# Side-chain variants of a helical minibinder against Q9YDZ1

## The starting interface

The starting design was a 95-residue minibinder that rested its first and third helices against the target, the protein with UniProt accession Q9YDZ1.

Target sequence: MVQGLPGEFEDYLYRVIASLYRYAERLVVVDYPSSPTRRSIDLIVSLPGSRVVLIKAIYDASLISKKEVEELSAVANSLGVSAVIIAERMGREDLLTGVVYDRYGVNMVNLETFENFVSGREEVYVTRYKDIYTVSISSEKLREKRLEKGLSLGHLAYMLKTSRKSIYEYERGVMSPSVEKAEKLVDILGEEILEPIDILTSPRKPVSKRDFDKPEEALVGEKLLELGFKVSHAKRTVVDLVAGRSGEEGVGSRIMIVVKRSREGRERMMSRIMKGVKMGSILSSSLYAVVNREEKSLIKDIDYTKTIVKDVREFINDVSRGRVEENEE

Starting design: SPEELEEAIERISEAIRIVLRAKEREEQGRLEEAMEKYREAVRILEEVLKELEKVLPRIDSEEEREIVERQIVNLRQAIELYLEFVEELEKQRGE

Modelled complex:
């Protein structure tokens, strides 16, 4: 038996962590649930420029289901942060360095690509969708450089062995060239036409349906929706509900909530609260533990400066009235 | 069916919103209006519960069955909670 190593999945996660420690301003490991294939989020990193990223790290991305990725996407969208999957392959296909893949609307890259991007060593220009590799081109620079060289749409199309319509569509941003066409374009017009991809964009198509585990969670979620928060209910991470809202200064507020789950013992709930504190710290998010009166005595040993413990009615009062506002006189 | 489940979820959400209106009335001191709204929400949840209990034996999909079973448990808990809210308000009237 190998001491301290639970298996192949944890080895890859530790590789990712070891790689990112030098570049992240902060890094939090999310190790709940314990099964890597059932977790939606493995890491949260804060990168220079105040960029927070939720990371799913798994060697073979085919082992994550749609549900895990949809939760990752929904949580990121609700919190107003980025999400990315770091993987070395997808089933039988190895991920290529320098290429952005798609997994259920979330960007996916191999570790080397991510490391090169965050360190500033290399930009990323290539996207793979299904069987097609395309290159990101600045429509504006393409047109500008073509005109500087005195080339008509037809002349450039002839040089690339493509149609005038294709060149027109590249210049309109409607279509991206294949790698082959892009290489020819760069040879003719120079590298300035390339446009770097920001792999840390928001998820493209988050799908979120409300699903209620307990009446307290249902009330909390609905109230936050009424207050203008984006709300996601989570089943595959430390917290049960996340909410985010843009503020007046462009800085929003974030709330994360732990609710006692059915048949959950004191020990497991306390563990989630403690892990939620770490998660909230890097997200600059308030952490609430929403419990009934009997449950409050079960969670006496938490750090109340980092976790706000309320029953449902107290929680609703706090967020409805900005409880702090009434007390700030 | 998936359509029946989606309709049930929307009706549950409607009932939850009614509970929020009831709490607003309670905070304003309008206890009778609050109790009436809590009871309205409970009636909606009870109707949805009955419909889901009728549908459950006919569900073939294991995934759909798990969703419905979870909703039945959640509905029973919600009904109990909101009836407790009514009981608390009745005590405040001194009767």
């Amino acid at each position: 038996m190998v001491q301290g190593l639970p298996g192949e999945f944890e080895d890859y996660l530790y590789r990712v962590i070891a790689s990112l420690y030098r570049y992240a301003e902060r890094l939090v490991v999310v190790d709940y649930p314990s099964s890597p294939t059932r977790r939606s989020i493995d890491l949260i990193v804060s990168l220079p420029g105040s960029r927070v990223v939720l990371i799913k790290a798994i060697y073979d991305a085919s082992l994550i289901s749609k549900k895990e990725v949809e939760e990752l996407s929904a949580v990121a969208n609700s919190l107003g942060v980025s999400a990315v999957i770091i993987a070395e392959r997808m089933g039988r296909e190895d991920l290529l360095t320098g290429v952005v893949y798609d997994r259920y609307g979330v960007n996916m890259v191999n570790l080397e690509t991510f490391e090169n991007f965050v360190s500033g060593r290399e930009e990323v220009y290539v996207t793979r969708y299904k069987d097609i590799y395309t290159v990101s081109i600045s429509s504006e620079k393409l047109r500008e450089k073509r005109l500087e060289k005195g080339l008509s749409l037809g002349h450039l199309a002839y040089m690339l062995k493509t149609s005038r319509k294709s060149i027109y569509e590249y210049e309109r941003g409607v279509m991206s060239p294949s790698v082959e066409k892009a290489e020819k374009l760069v040879d003719i017009l120079g590298e300035e036409i390339l446009e770097p991809i920001d792999i840390l964009t928001s998820p493209r198509k988050p799908v979120s349906k409300r699903d209620f585990d307990k009446p307290e969670e249902a009330l909390v979620g609905e109230k936050l929706l009424e207050l203008g928060f984006k709300v996601s209910h989570a089943k595959r991470t430390v917290v049960d509900l996340v909410a985010g809202r843009s503020g007046e200064e462009g800085v929003g507020s974030r709330i994360m909530i732990v609710v006692k789950r059915s048949r959950e013992g004191r020990e497991r709930m306390m563990s989630r609260i403690m892990k939620g504190v770490k998660m909230g710290s890097i997200l600059s998010s308030s952490l609430y533990a929403v419990v009934n009166r009997e449950e409050k005595s079960l969670i006496k040993d938490i750090d109340y400066t980092k976790t706000i413990v309320k029953d449902v009615r107290e929680f609703i009062n706090d967020v409805s009235r900005g409880r702090v506002e009434e007390n700030e006189e | 069916s998936p359509e029946e489940l989606e309709e049930a979820i929307e009706r549950i959400s409607e009932a939850i919103r009614i509970v929020l209106r009831a709490k607003e009335r309670e905070e304003q001191g309008r206890l009778e209006e609050a109790m009436e709204k809590y009871r309205e929400a409970v009636r909606i949840l009870e109707e949805v519960l009955k419909e889901l209990e009728k549908v459950l034996p006919r569900i073939d999909s294991e995934e759909e069955r798990e969703i419905v079973e979870r909703q039945i448990v959640n509905l029973r808990q919600a009904i109990e909670l909101y009836l407790e809210f009514v009981e608390e308000l009745e005590k405040q009237r001194g009767e």

Every structure and outcome described here was predicted by computation, and none was measured.

Binder helix 1 laid Ile16, Val19 and Leu20 around target Leu219, with Ile12 against target Phe212. Its Arg17 and Arg21 formed salt bridges with target Glu222 and Glu226, respectively. Helix 3 covered target Pro215 and reached target Arg313. Each candidate was made from, and compared with, the best design so far, called the template.

## Helix 3 and the middle of helix 1

E63D left the ranking essentially unchanged and was not adopted. Glu63, on binder helix 3, had formed a salt bridge with target Lys67. Aspartate kept the charge on a shorter side chain, but the complex could not be placed reliably, leaving the fate of that bridge unknown.

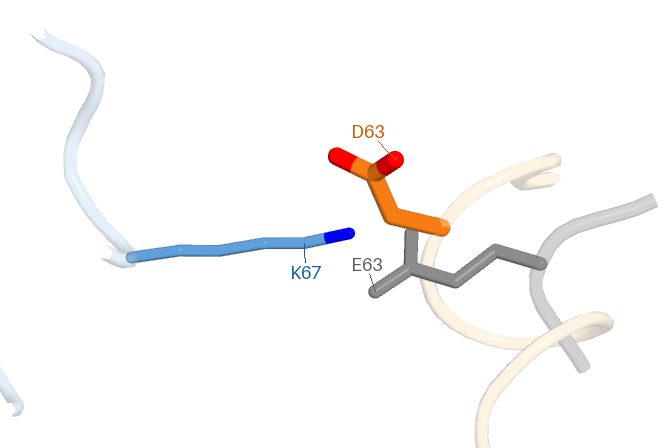
E63D is shown with target Lys67, with the old side chain gray, the new one orange and the target blue, as in all close-ups. In every panel, a dashed line is a polar contact in that particular model; the text counts only contacts that most of the models share.

R70Y ranked lower than the template. Arg70, on binder helix 3, had sat near the like charge of target Lys235. Tyrosine removed that potential repulsion, yet no dependable binding mode emerged, and the starting contacts did not explain the loss.

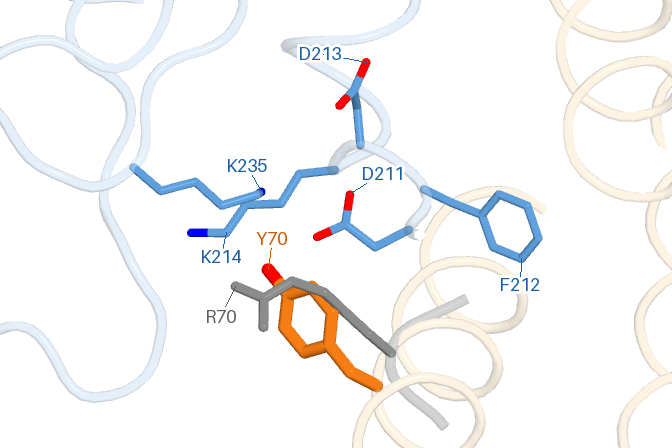
R70Y is shown with target Asp211, Phe212, Asp213, Lys214 and Lys235.

The I16L candidate underperformed in silico. Ile16, midway along binder helix 1, had nestled against target Ala218, Leu219 and Glu222, whereas the leucine variant's placement was uncertain. The two residues share size and hydrophobicity but branch differently, suggesting that shape mattered here.

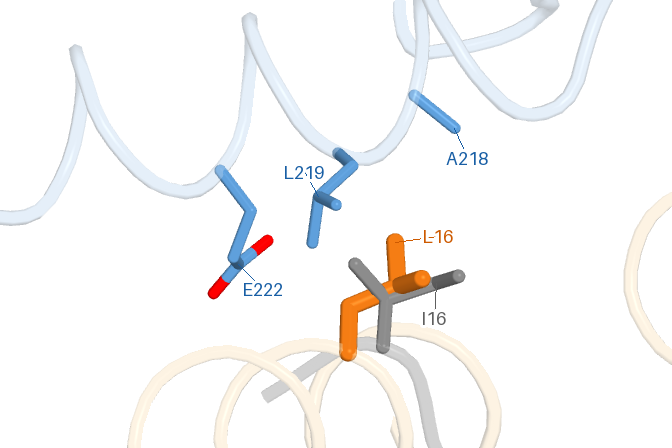
I16L is shown with target Ala218, Leu219 and Glu222.

Q77E ranked higher and became the template. Gln77, on binder helix 3, had rested on target Pro215. Glutamate preserved that contact and added a salt bridge to target Lys214 and a hydrogen bond to target Ser262. The gain plausibly came from supplying a complementary charge with almost no change in shape.

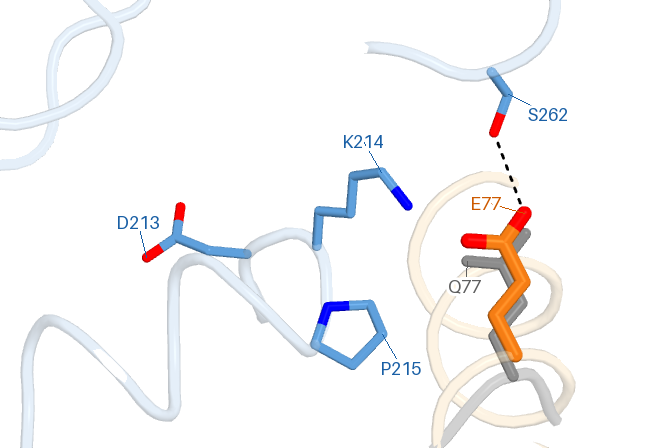
Q77E is shown with target Asp213, Lys214, Pro215 and Ser262.

With F85I, the design ranked far lower. Phe85, on binder helix 3, had lain against target Arg313, and the variant had no well-defined position on the target. An aromatic ring offers arginine a broad, flat surface that isoleucine probably could not replace.

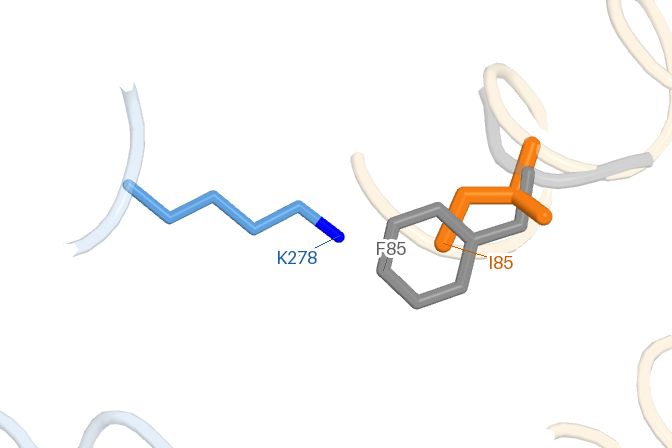
F85I is shown with target Lys278, with the old binder superimposed on the new pose.

I16F underperformed by a wide margin in silico. In this template, binder Ile16 fitted among target Phe212, Ala218, Leu219 and Glu222; with phenylalanine, the modelled complex was unreliable. Together with the leucine result, this pointed to a snug site that suited isoleucine's branching and had little room for a ring.

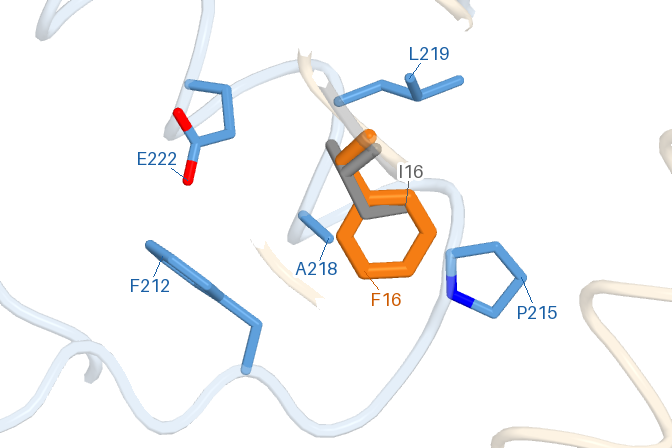
I16F is shown with target Phe212, Pro215, Ala218, Leu219 and Glu222.

## The target helix bearing Arg313 and Ile316

K23F greatly outperformed the template in silico and was carried forward with Q77E. Lys23, on binder helix 1, had touched target Ile316 and hydrogen-bonded to target Asn317. Phenylalanine lay against both Ile316 and Arg313 of the target, while binder Glu27 took up a hydrogen bond to Asn317. Binder Leu20 also exchanged target Leu219 for Ile316. The ring probably covered this partly nonpolar patch better, while removing a positive charge near an arginine.

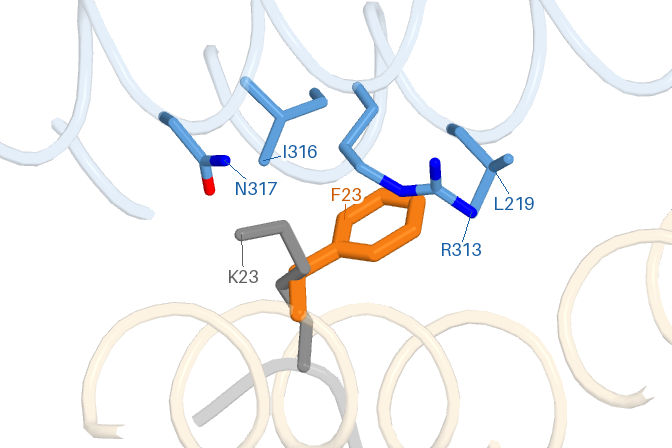
K23F is shown with target Leu219, Arg313, Ile316 and Asn317.

F23E+E27P+N74I ranked far lower, and its binding geometry was unresolved. It removed binder Phe23 from target Arg313 and Ile316, and binder Glu27 from its polar partners, target Asn317 and Arg321. It also replaced binder Asn74, which had hydrogen-bonded to the backbone of target Phe212. Proline may additionally have distorted helix 1, but this candidate could not separate the effects.

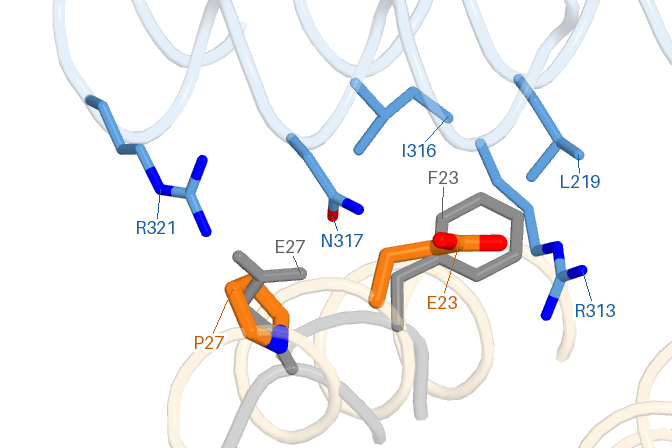
F23E and E27P are shown with target Leu219, Arg313, Ile316, Asn317 and Arg321.

## The target's Phe212 loop and neighboring helices

R70T+Q71N+N74V, all on binder helix 3, underperformed in silico. Arg70 had formed a salt bridge with target Asp211 in this template, whereas Thr70 only grazed target Lys235. Gln71 had leaned on target Phe212, whereas Asn71 scarcely reached target Arg210. Val74 touched target Phe212 and Asp213 but lacked the earlier backbone hydrogen bond. Binder Glu27 and Glu77 also lost their salt bridges, and these combined losses may have outweighed the contacts gained elsewhere.

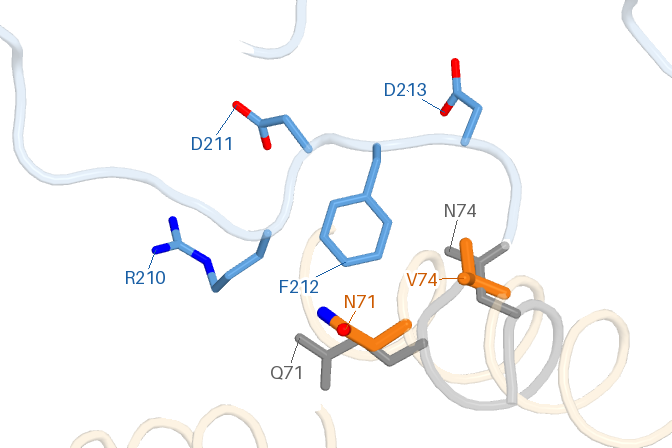
N74V and Q71N are shown with target Arg210, Asp211, Phe212 and Asp213.

The V19I+L20H+N74W+E77A candidate ranked lower. Binder Ile19 stayed on target Leu219, and His20 kept leucine's neighbors while hydrogen-bonding to the backbone of that same target residue. Binder Trp74 retained a hydrogen bond to the target Phe212 backbone and reached target Pro215 and Ala218. However, Ala77 gave up the bridge to target Lys214, and binder Arg17 lost target Glu222. Given the earlier benefit of Glu77, its removal likely contributed, although no swap was isolated.

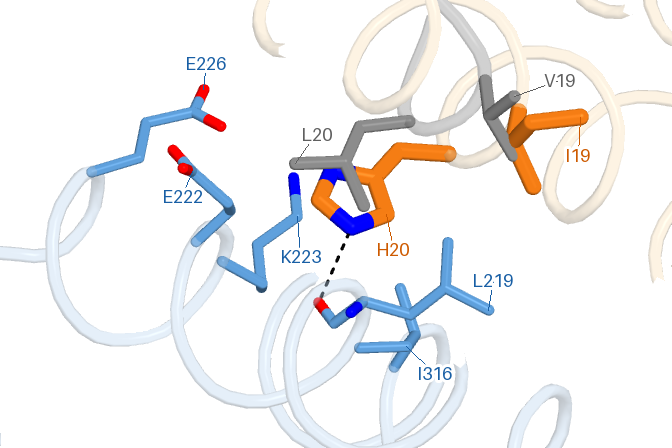
L20H and V19I are shown with target Leu219, Glu222, Lys223, Glu226 and Ile316.

S13Y+Q71V+V73E+N74D ranked higher, and all four swaps entered the template. On binder helix 1, Ser13 had lacked a lasting partner; tyrosine reached target Arg210, Ala218 and Glu222 and hydrogen-bonded to target Asp213. On helix 3, Val71 kept the contact with target Phe212, and Glu73 paired with target Arg263 where valine had been unengaged. Asp74 traded target Phe212 for contact with target Lys214 and a hydrogen bond to target Ser262. Added aromatic coverage and acids facing basic loops could both have helped, but the credit belonged to the set.

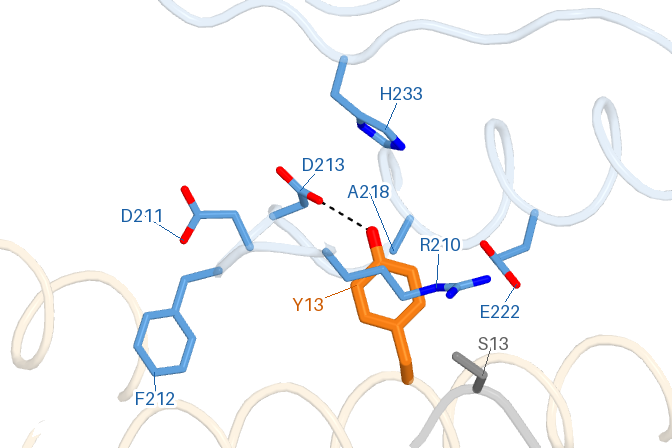
S13Y is shown with target Arg210, Phe212, Asp213, Ala218, Glu222 and His233.

F23E alone ranked far below the template. Binder Phe23 had covered target Leu219, Arg313 and Ile316, and the glutamate variant could not be positioned with confidence. Although an acid might pair with arginine, phenylalanine's advantage over both lysine and glutamate suggested that this patch favored nonpolar surface over either charge.

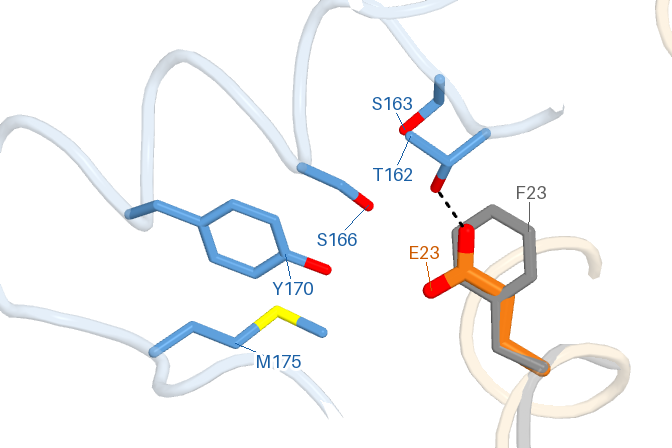
F23E is shown with target Thr162, Ser163, Ser166, Tyr170 and Met175, with the old binder superimposed on the new pose.

L5F+Y13Q+Y82L probably underperformed in silico. Binder Phe5 met target Phe212, as leucine had. Gln13 hydrogen-bonded to target Arg210 and Glu222 but lost tyrosine's packing and its bond to target Asp213. On binder helix 3, Leu82 no longer held the contact that Tyr82 had made with target Leu219. Reduced aromatic coverage at positions 13 and 82 was a possible cause.

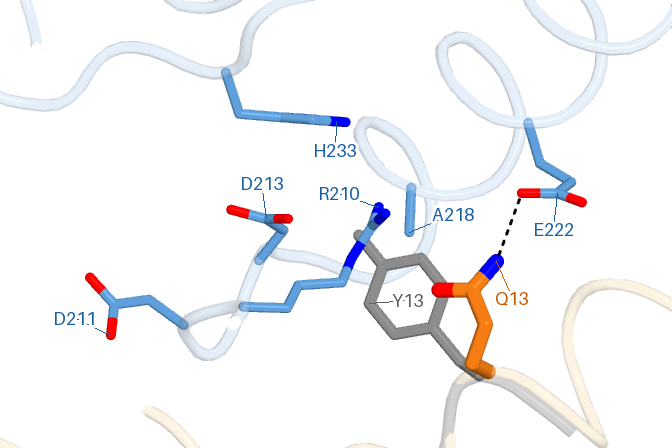
Y13Q is shown with target Arg210, Asp211, Asp213, Ala218, Glu222 and His233.

I9Y appeared to rank lower, with some doubt, and was not retained. At this position on binder helix 1, both isoleucine and tyrosine lay against target Arg210, Asp211 and Phe212. The larger residue gained no new partner, and binder Glu6 lost its salt bridge to target Lys209, perhaps reflecting a small local displacement.

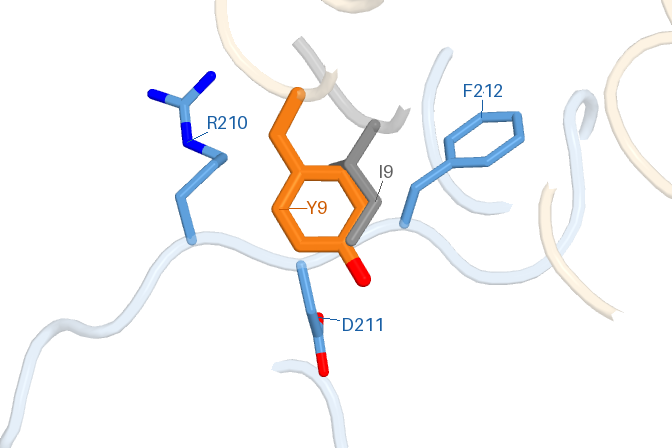
I9Y is shown with target Arg210, Asp211 and Phe212.

## The interface as a whole

The best design overall carried S13Y+K23F+Q71V+V73E+N74D+Q77E. It ranked far higher than the start, and its interface was predicted with confidence.

Final design: SPEELEEAIERIYEAIRIVLRAFEREEQGRLEEAMEKYREAVRILEEVLKELEKVLPRIDSEEEREIVERVIEDLREAIELYLEFVEELEKQRGE

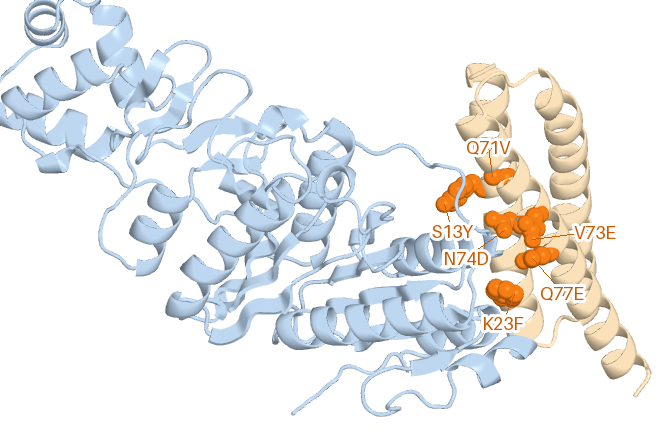
The final complex is shown with the target pale blue, the binder pale orange and the side chains that differ from the start as orange spheres.

The predictions favored a hydrophobic stripe along binder helix 1, running from Ile9 and Ile12 on target Phe212, through Ile16, Val19 and Leu20 around target Leu219, to Phe23 on target Arg313 and Ile316. Single swaps most clearly supported isoleucine at binder position 16, phenylalanine at 23 and 85, and glutamate at 77, opposite target Lys214. Binder Tyr13, Val71 and the acids at 73 and 74 were favored as a group. Around this core, binder Glu6, Glu26, Glu27 and Glu88 met the target's basic residues.

The predictions disfavored reshaping or enlarging binder Ile16, placing either charge at 23, exchanging the ring at 85 for isoleucine, and introducing tyrosine at 70 or, probably, at 9. Combinations that gave up the salt bridge between binder Glu77 and target Lys214 also ranked lower, even when they added contacts elsewhere.